How does an antibody hold a surface where charged side chains, polar groups and greasy patches lie side by side? Burying a hydrocarbon can pay, but burying a charge without a partner is costly, and the same loops must manage both. That was the problem posed by a site of helices and loops on a rhodanese-related sulfurtransferase from Campylobacterales.

The target's sequence was: MNAYPTKDLFREKRKLPIIDIRTEQEWIQTGILEKSHTITFFDEMGNYNIESFLAELHGIIGKGKDNEFMLICRTGSRTGQIANYLAQSGYKPINLAGGIHYVLAQKSYEIVPYKK

The starting antibody Fv was: VH: QVQLVQSGAEVKKPGASVKVSCKASGYTSTYSLNHWVRQAPGQGLEWMGTINVKFGKTNYAQKFQGRVSMTRDTSTSTVYMELSSLRYEDTAVYYCARIVFTAGIIGGQEHLDESVYWGQGTLVTVSS VL: QSVLTQPASVSGSPGQSITISCTGTSSNVGLDDYYSWYQQHPGKAPKLMIYEASKRPSGVSSRFSGSKSGNTASLTISGLQAEDEADYYCFSDIGGTNSVFGGGTKLTVL

A model of the two together, with the target as the first chain:
């Protein structure tokens, strides 16, 4: 499912975890959404390991596939691909369309500095 | 409407430092990254680095690491770029640029747009 | 280390279409869509023509289009006009670490 990260969406879905799949350098550069979980999917070279990503994801949502969760990246492009893949595997991702750029434009959610 | 106004042209000697200012006015709705880009006479655009205006975090191109410092003053909406140990090849026009994201509803559908605002450029001439 | 390679020059006649290529040396699957294209007329600051590989800012003519395949971004200008004569730069934000411009392409309208 694709949804723009509006204030209304964050209010309606306030209990869902937010997974920020960007790189650490991106988190450092812009900050992150408050309370979001930072789990890199694509490294700076574009490499990924789906087994490792799912292990970290399961630490957040459990091993079941019935719990919704939100995915965010820079513009929604990376997370659109990831959401499609996970949905085909039975997960329930919500892709945040427009990504962090949309949140910055609308000031729809609190952005805090990234701390290691 | 966002406007970026830079400080005036400078003439410096080799080994000196220069500090260029870039003052933003008008509405911005986001934590814009402020980019610094230079262009030597007859040459292409060269990215120097960024500063996050809200948090002050910088990211410098490797070529300039150790010689460049970017700072901001949020009370005056001004960012600064300082380049030290100037060489003749540092003669260039120095630009600040800011990326602005806007969002709204067009035809009942969410829309995201990107704009880039550029300062007028600051000529820095390094000569003896 | 990333380098963006553009042809030094391209030319075309009014009414024709031309394409300017921009080829990177690194692959970054999730970040490949962060290519931008800038137009620069002599003595002026650059102007954003394309962002996110294929999106046009408001106010940019639909004659300008962008695409990307693998490590190569392309800017296409259709219906070439005299005012399109300028320098064109691709730009990439590579993995959120460093940004880089291509070397630039001089477009001549004959």
């Amino acid at each position: 499912m694709n949804a723009y990260p509006t204030k209304d969406l964050f209010r309606e879905k306030r209990k869902l975890p937010i997974i920020d799949i960007r790189t650490e350098q991106e988190w450092i550069q812009t900050g992150i959404l408050e309370k979001s979980h930072t789990i890199t999917f694509f490294d700076e070279m574009g490499n990924y390991n789906i087994e490792s990503f799912l292990a970290e994801l399961h630490g957040i949502i459990g091993k079941g596939k019935d719990n919704e969760f939100m995915l965010i990246c820079r513009t929604g492009s990376r997370t659109g691909q990831i959401a499609n893949y996970l949905a085909q595997s039975g997960y329930k991702p919500i892709n945040l369309a427009g990504g962090i750029h949309y949140v910055l434009a609308q000031k729809s959610y609190e952005i805090v500095p990234y701390k290691k | 409407q966002v406007q970026l106004v830079q400080s005036g042209a400078e003439v410096k000697k080799p080994g000196a430092s220069v500090k260029v200012s870039c003052k933003a006015s008008g509405y911005t709705s986001t934590y814009s990254l402020n980019h610094w880009v230079r262009q030597a006479p007859g040459q292409g655009l060269e990215w120097m680095g960024t500063i996050n205006v809200k948090f002050g975090k910088t990211n410098y191109a490797q070529k300039f690491q150790g010689r460049v410092s970017m700072t901001r003053d949020t009370s005056t909406s001004t960012v600064y770029m300082e380049l030290s140990s100037l060489r003749y090849e540092d003669t260039a026009v120095y630009y600040c640029a800011r990326i602005v994201f806007t969002a709204g509803i067009i035809g009942g559908q969410e829309h995201l747009d990107e704009s880039v605002y550029w300062g007028q450029g600051t000529l820095v001439t390094v000569s003896s | 280390q990333s380098v963006l390679t553009q042809p030094a020059s391209v030319s075309g006649s009014p009414g024709q279409s031309i394409t300017i290529s921009c080829t990177g040396t690194s692959s970054n699957v999730g970040l490949d869509d962060y290519y931008s294209w800038y137009q620069q007329h002599p003595g002026k600051a650059p102007k954003l023509m394309i962002y996110e590989a294929s999106k046009r800012p408001s106010g940019v003519s639909s004659r300008f289009s962008g695409s990307k395949s693998g490590n190569t971004a392309s800017l296409t200008i259709s219906g070439l006009q005299a005012e399109d004569e300028a320098d064109y730069y691709c730009f990439s934000d590579i993995g959120g670490t460093n940004s880089v411009f291509g070397g630039g392409t001089k477009l001549t309208v004959l």

Nothing here was measured: the structures were predicted, and every verdict on binding was computed from them. Numbering runs sequentially along each chain, with no antibody scheme. Antibody residues carry VH or VL, and all others belong to the target. Each variant was built on the baseline, the best design up to that point, and compared with it.

The predicted outcome for VL N28Y + VL L31F, against the starting design, was a gain. In CDR-L1, VL Leu31 had only grazed Glu26 and Arg78, whereas VL Phe31 packed against Phe42, Gly46 and Arg78. A flat ring suits both an aromatic neighbour and an arginine. VL Tyr28 kept the contact with Met45 but gave up a hydrogen bond to the Gly46 backbone. The added packing may have outweighed that loss, and both swaps entered the baseline.

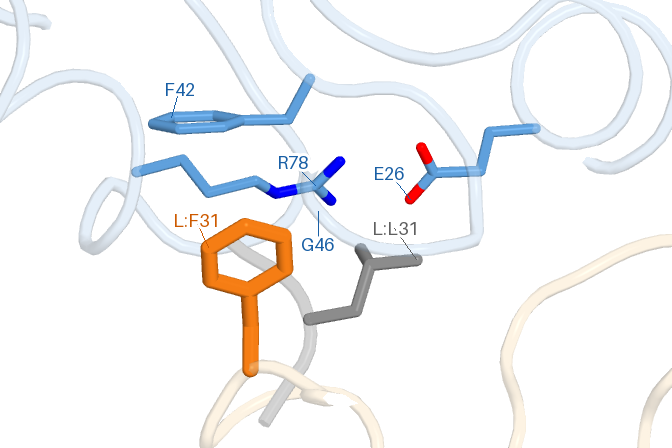
VL L31F is shown with the old side chain in gray, the new one in orange, and the target's Glu26, Phe42, Gly46 and Arg78 in blue. Each close-up shows one of several predicted models, with close polar atoms joined by dashes; a bond that most other predictions lack is treated as absent in the text.

VH Y31V + VL Y34V weakened modelled binding. VH Tyr31, in CDR-H1, had rested on Thr30 and Leu104, and valine found no lasting contact. VL Tyr34, in CDR-L1, had lain against Arg74 and Arg78, and valine only brushed Arg74. The short, branched side chains presumably lacked the reach of the rings.

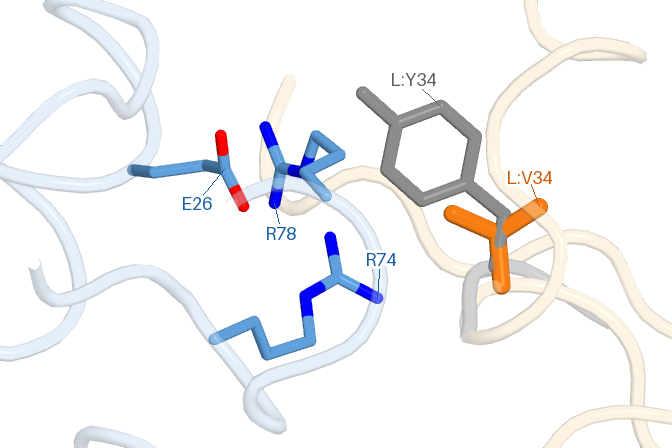
VL Y34V is shown with the target's Glu26, Arg74 and Arg78.

With VH F101T + VL D33Q in place, the baseline was predicted to be the better binder by far. The variant could not be placed reliably, so only the old contacts offered clues. VH Phe101, in CDR-H3, had covered His101, Leu104 and Ala105. VL Asp33, in CDR-L1, had hydrogen-bonded to Arg74 and Thr75 and formed a salt bridge with Arg78. Losing the ring, the charge or both could have been responsible.

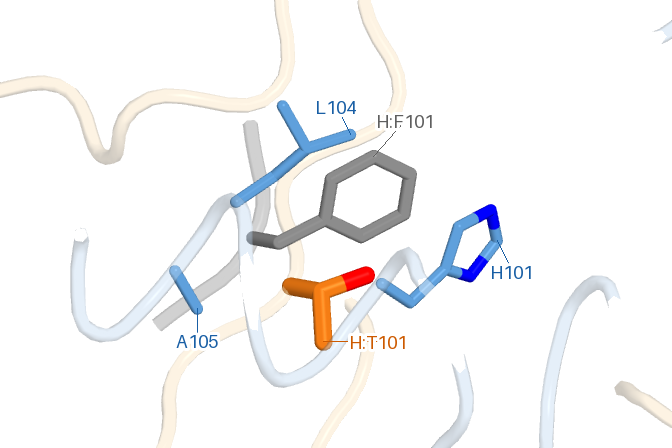
VH F101T is shown with the target's His101, Leu104 and Ala105.

In the model, VH Y31T + VL Y34H seemed to hurt binding. VH Thr31 kept Leu104 but lost Thr30, while VL His34 made only glancing contact with Arg74. The backbone hydrogen bonds from VL Asp33 and VL Ile94 to that arginine also disappeared. A smaller, more polar ring may have been a poor substitute for tyrosine, though the VH swap could share the blame.

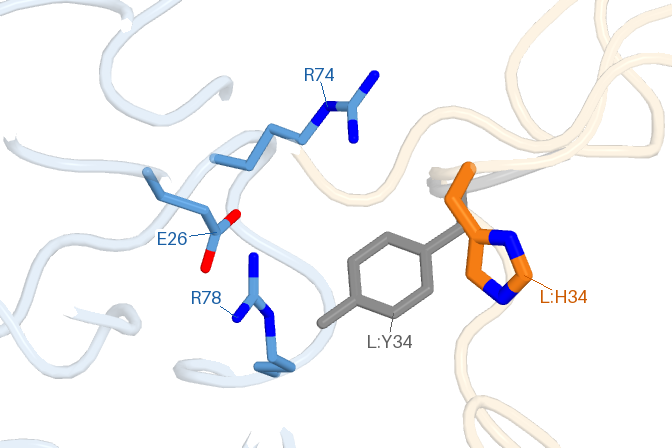
VL Y34H is shown with the target's Glu26, Arg74 and Arg78.

For VH F55Y + VL G96M, the computed result was a large loss. VH Phe55, in CDR-H2, had sat on the nonpolar stretch of Ile111, Val112 and Pro113. Tyrosine touched Thr30 and Pro113 instead, perhaps because its hydroxyl fitted that patch poorly. In CDR-L3, VL Met96 reached Glu26 and Glu44, putting a greasy chain against acids where glycine had hardly met the target. VL Asp33 also lost its hold on Arg74.

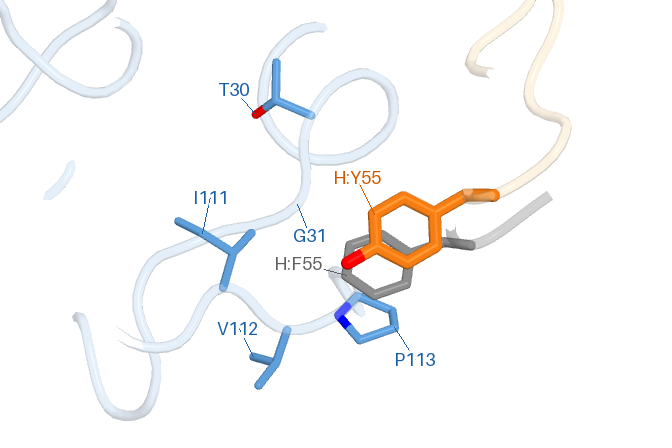
VH F55Y is shown with the target's Thr30, Gly31, Ile111, Val112 and Pro113.

VL D33S + VL Y34W, two adjacent swaps, lowered the expected affinity. VL Ser33 kept the backbone hydrogen bond and packing with Arg74, but lost Thr75 and the salt bridge to Arg78. VL Trp34 lay against Glu44 and Arg74, leaving Arg78 as well. That arginine had thus lost both a countercharge and a ring, a plausible reason for the decline.

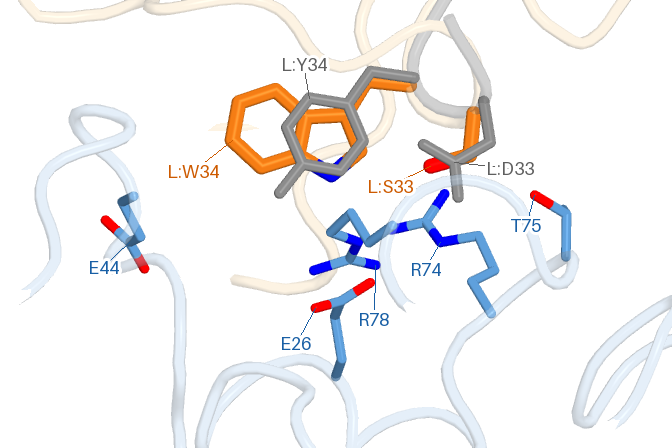
VL D33S + VL Y34W is shown with the target's Glu26, Glu44, Arg74, Thr75 and Arg78.

Once VH L33F + VH N34V + VH E110P + VL F31Y went in, the baseline came out far ahead in predicted binding. In CDR-H3, VH Glu110 had packed on Tyr4 and Tyr102 and hydrogen-bonded to the latter. Proline, with no side-chain acceptor, kept only Tyr4. VH Phe33 met Thr30 and Leu104 in place of Gln29, VH position 34 stayed out of contact, and VL Tyr31 kept the phenylalanine's partners. VL Asp33 also lost contacts with Arg74 and Thr75, so the damage could not be assigned to one swap.

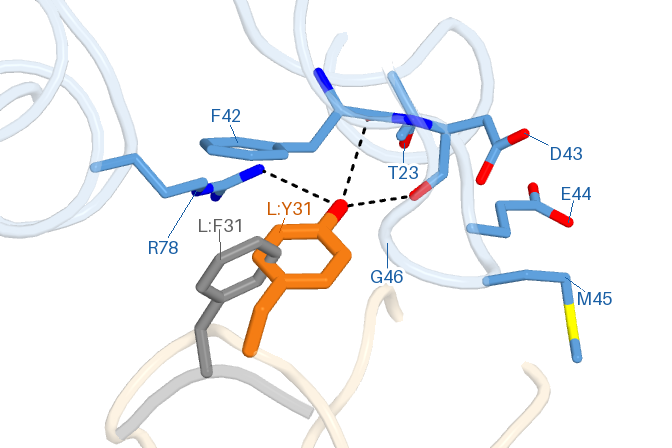
VL F31Y is shown with nearby target residues, including Phe42, Met45, Gly46 and Arg78.

VH F55L + VL D93K appeared to hurt predicted binding badly. No trustworthy arrangement of the complex emerged. Leucine removed the ring that had covered Ile111, Val112 and Pro113. In CDR-L3, VL Asp93 had made a backbone hydrogen bond with Arg74, and lysine reversed the charge beside that arginine. Repulsion was a reasonable suspect, as was poorer packing.

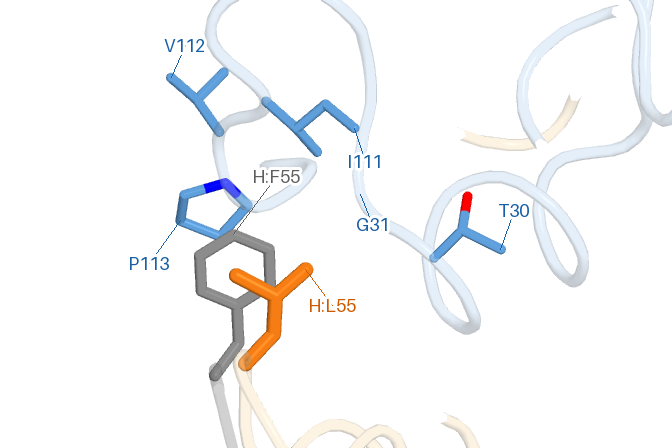
VH F55L, laid onto the earlier design's pose, is shown with the target's Thr30, Gly31, Ile111, Val112 and Pro113.

The modelled outcome of VH A103P + VL Y28R was a steep loss. VH Ala103 had touched Tyr102 and Gln106, while proline touched Ala105 and Gln106, and nearby VH Phe101 came off Leu104 and Ala105. Proline's rigid backbone may have reshaped CDR-H3. VL Arg28 left Met45 and merely skimmed Glu44, and the salt bridge from VL Asp33 to Arg78 vanished.

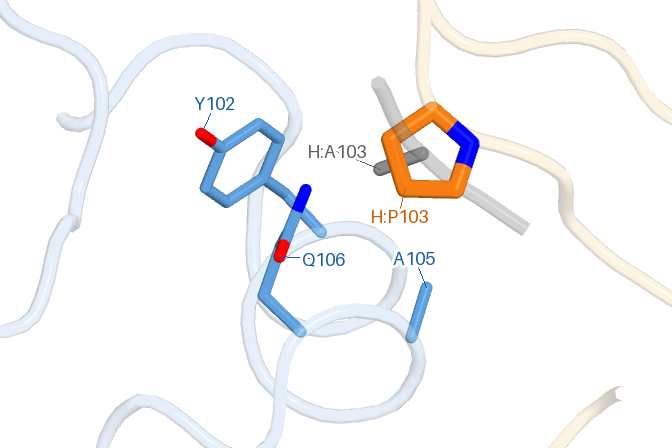
VH A103P is shown with the target's Tyr102, Ala105 and Gln106.

VH L112V + VL D33E strengthened predicted binding. In CDR-H3, valine packed against His101 and Tyr102 just as leucine had. VL Glu33 likewise kept the aspartate's interactions with Arg74, Thr75 and Arg78. The longer acid might have allowed a more relaxed salt bridge, but the contacts themselves did not explain the gain. Both swaps were carried forward.

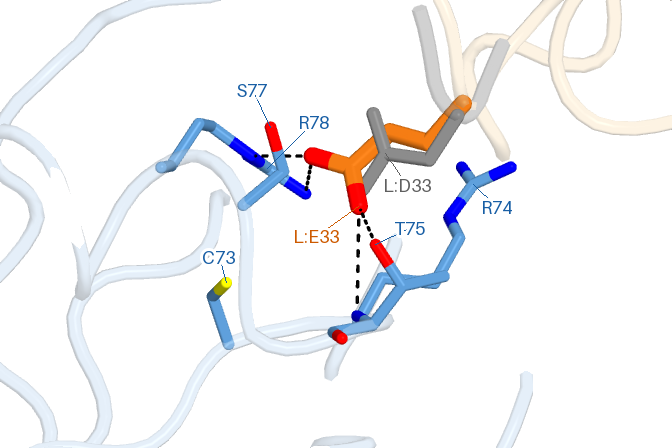
VL D33E is shown with the target's Cys73, Arg74, Thr75, Ser77 and Arg78.

With VH E110P + VL Y34D, the new baseline was expected to bind far better than the variant. Proline again lost Tyr102, and VH Phe101 slipped off Ala105. VL Asp34 exchanged the tyrosine's packing on Arg74 for a salt bridge, while VL Asp93 lost its backbone bond to that residue. A new charge pair, then, was no guarantee of improvement.

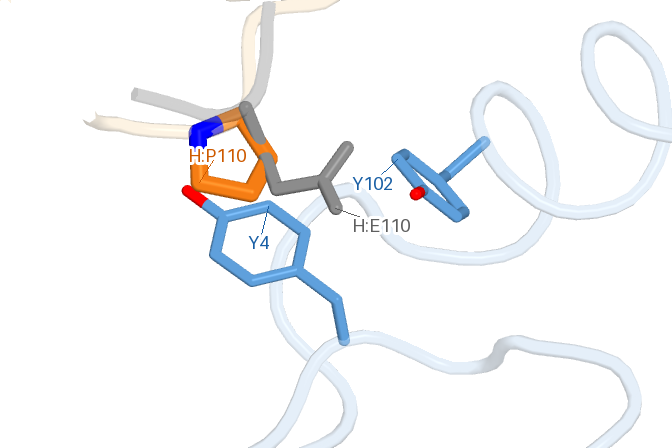
VH E110P is shown with the target's Tyr4 and Tyr102.

VH G104V + VL E33L looked very harmful to computed binding. VL Leu33 kept none of the glutamate's contacts with Arg74, Thr75 or Arg78, as might be expected of a hydrocarbon that can neither pair with a charge nor accept a hydrogen bond. VH Gly104 had only skirted Gln106. Valine there made no stable contact and may also have restricted CDR-H3.

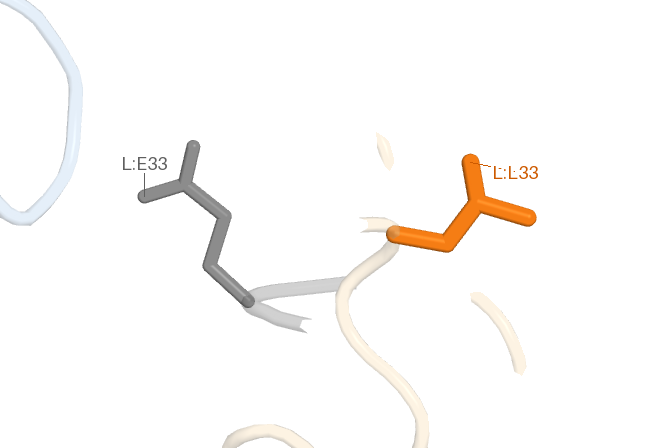
VL E33L is shown with the old binder laid onto the new pose, and no target residue is close enough to be drawn.

For VH I99V + VH E114P + VL I94S + VL T97S, the prediction was a gain. In CDR-L3, VL Ser94 traded packing on Glu44 for a backbone hydrogen bond with Arg74, although VL Glu33 lost its own backbone bond there. VL Ser97 gained one with Gln25. Smaller side chains perhaps let the loop settle closer. Neither VH position held the target before or after, so any effect from those CDR-H3 swaps was probably indirect. All four joined the baseline.

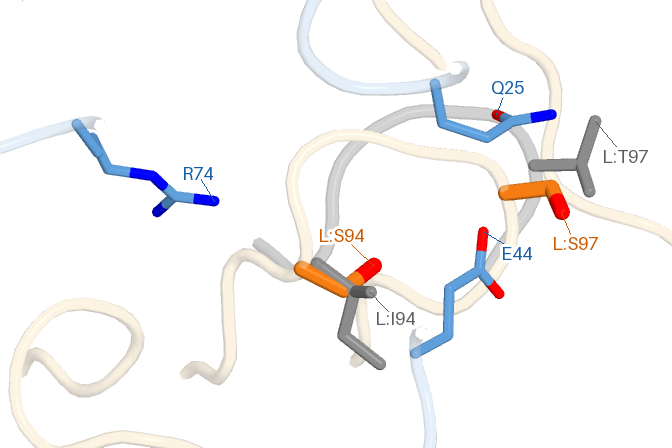
VL I94S + VL T97S is shown with the target's Gln25, Glu44 and Arg74.

VH F101L + VL G95L reduced the predicted affinity. VH Leu101 still reached His101, Leu104 and Ala105, though perhaps less snugly than the ring. VL Gly95 had lightly touched Gln25, Glu26, Gln29 and Arg74. Leucine there pressed on Glu26, and VL Ser97 lost its bond to Gln25, suggesting that the extra bulk disturbed CDR-L3.

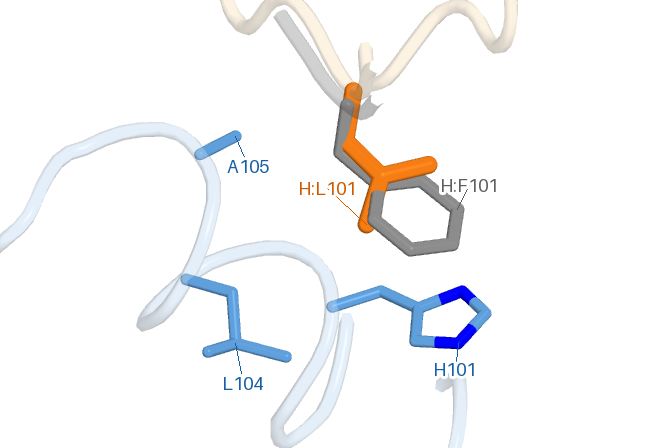
VH F101L is shown with the target's His101, Leu104 and Ala105.

When VH N59D + VL Y28F went in, the baseline remained the better binder in the model. Both sites were peripheral: VH Asn59 had just brushed Gln25, Ile28 and Gln29, and VL Tyr28 by now only grazed Met45. The aspartate drifted from Gln25, and the phenylalanine lost touch with the target. Elsewhere, VL Ser94, VL Ser97 and VL Asn98 lost hydrogen bonds to Arg74, Gln25 and Glu44, while VL Asp93 gained one to Gln29. The cost may therefore have been indirect.

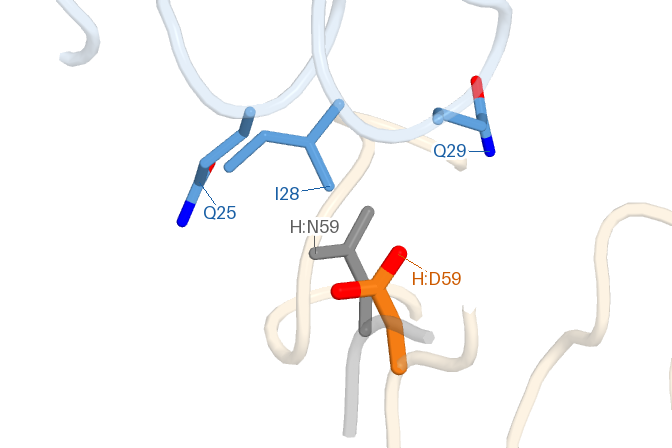
VH N59D is shown with the target's Gln25, Ile28 and Gln29.

VH L33G + VH N59S seemed roughly neutral for predicted binding, and the baseline stood. Glycine gave up the leucine's packing on Gln29, and VH Ser59 stayed in faint contact with Gln25 and Ile28. The backbone bonds of VL Ser94 and VL Ser97 disappeared here too, without evident cost, which cautioned against explaining the earlier outcomes by those bonds alone.

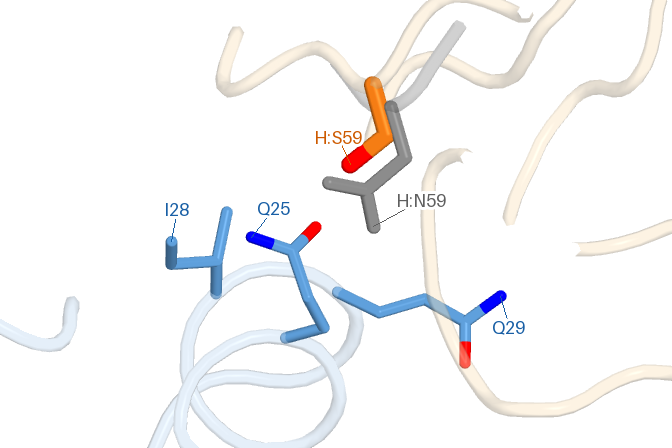
VH N59S is shown with the target's Gln25, Ile28 and Gln29.

The best design overall therefore carried VH I99V + VH L112V + VH E114P + VL N28Y + VL L31F + VL D33E + VL I94S + VL T97S. Its interface was modelled with confidence, and it was predicted to bind far better than the starting design.

Its sequence was: VH: QVQLVQSGAEVKKPGASVKVSCKASGYTSTYSLNHWVRQAPGQGLEWMGTINVKFGKTNYAQKFQGRVSMTRDTSTSTVYMELSSLRYEDTAVYYCARVVFTAGIIGGQEHVDPSVYWGQGTLVTVSS VL: QSVLTQPASVSGSPGQSITISCTGTSSYVGFDEYYSWYQQHPGKAPKLMIYEASKRPSGVSSRFSGSKSGNTASLTISGLQAEDEADYYCFSDSGGSNSVFGGGTKLTVL

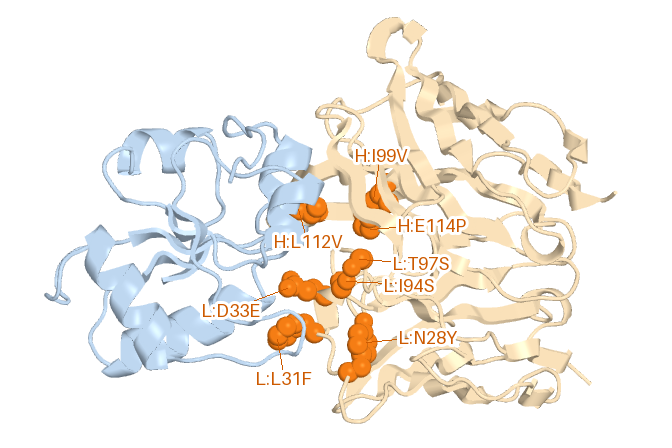
The whole final complex is shown with the target in pale blue, the binder in pale orange, and the side chains that differ from the start as orange spheres.

So what did this target want? No swap was tested alone, so the answer is an inference from combinations. Around Arg74, Thr75 and Arg78, the predictions favored an acid flanked by rings: glutamate or aspartate at VL 33, phenylalanine at VL 31 reaching Phe42, and tyrosine at VL 34. In CDR-L3 they favored keeping VL Asp93, with small residues from VL 94 to 97.

On the VH side, they favored VH Phe55 over Ile111 to Pro113, VH Phe101 over His101, Leu104 and Ala105, and VH Tyr31 on Leu104. Tyr102 was best served by a hydrogen bond from VH Glu110 and a modest nonpolar side chain at VH 112, while the packing of VH Leu33 looked dispensable. The predictions argued against neutralizing VL 33, putting a positive charge at VL 93, replacing VL Tyr34 or the VH rings, filling in the loop glycines at VH 104, VL 95 and VL 96, and placing proline at VH 103 or VH 110.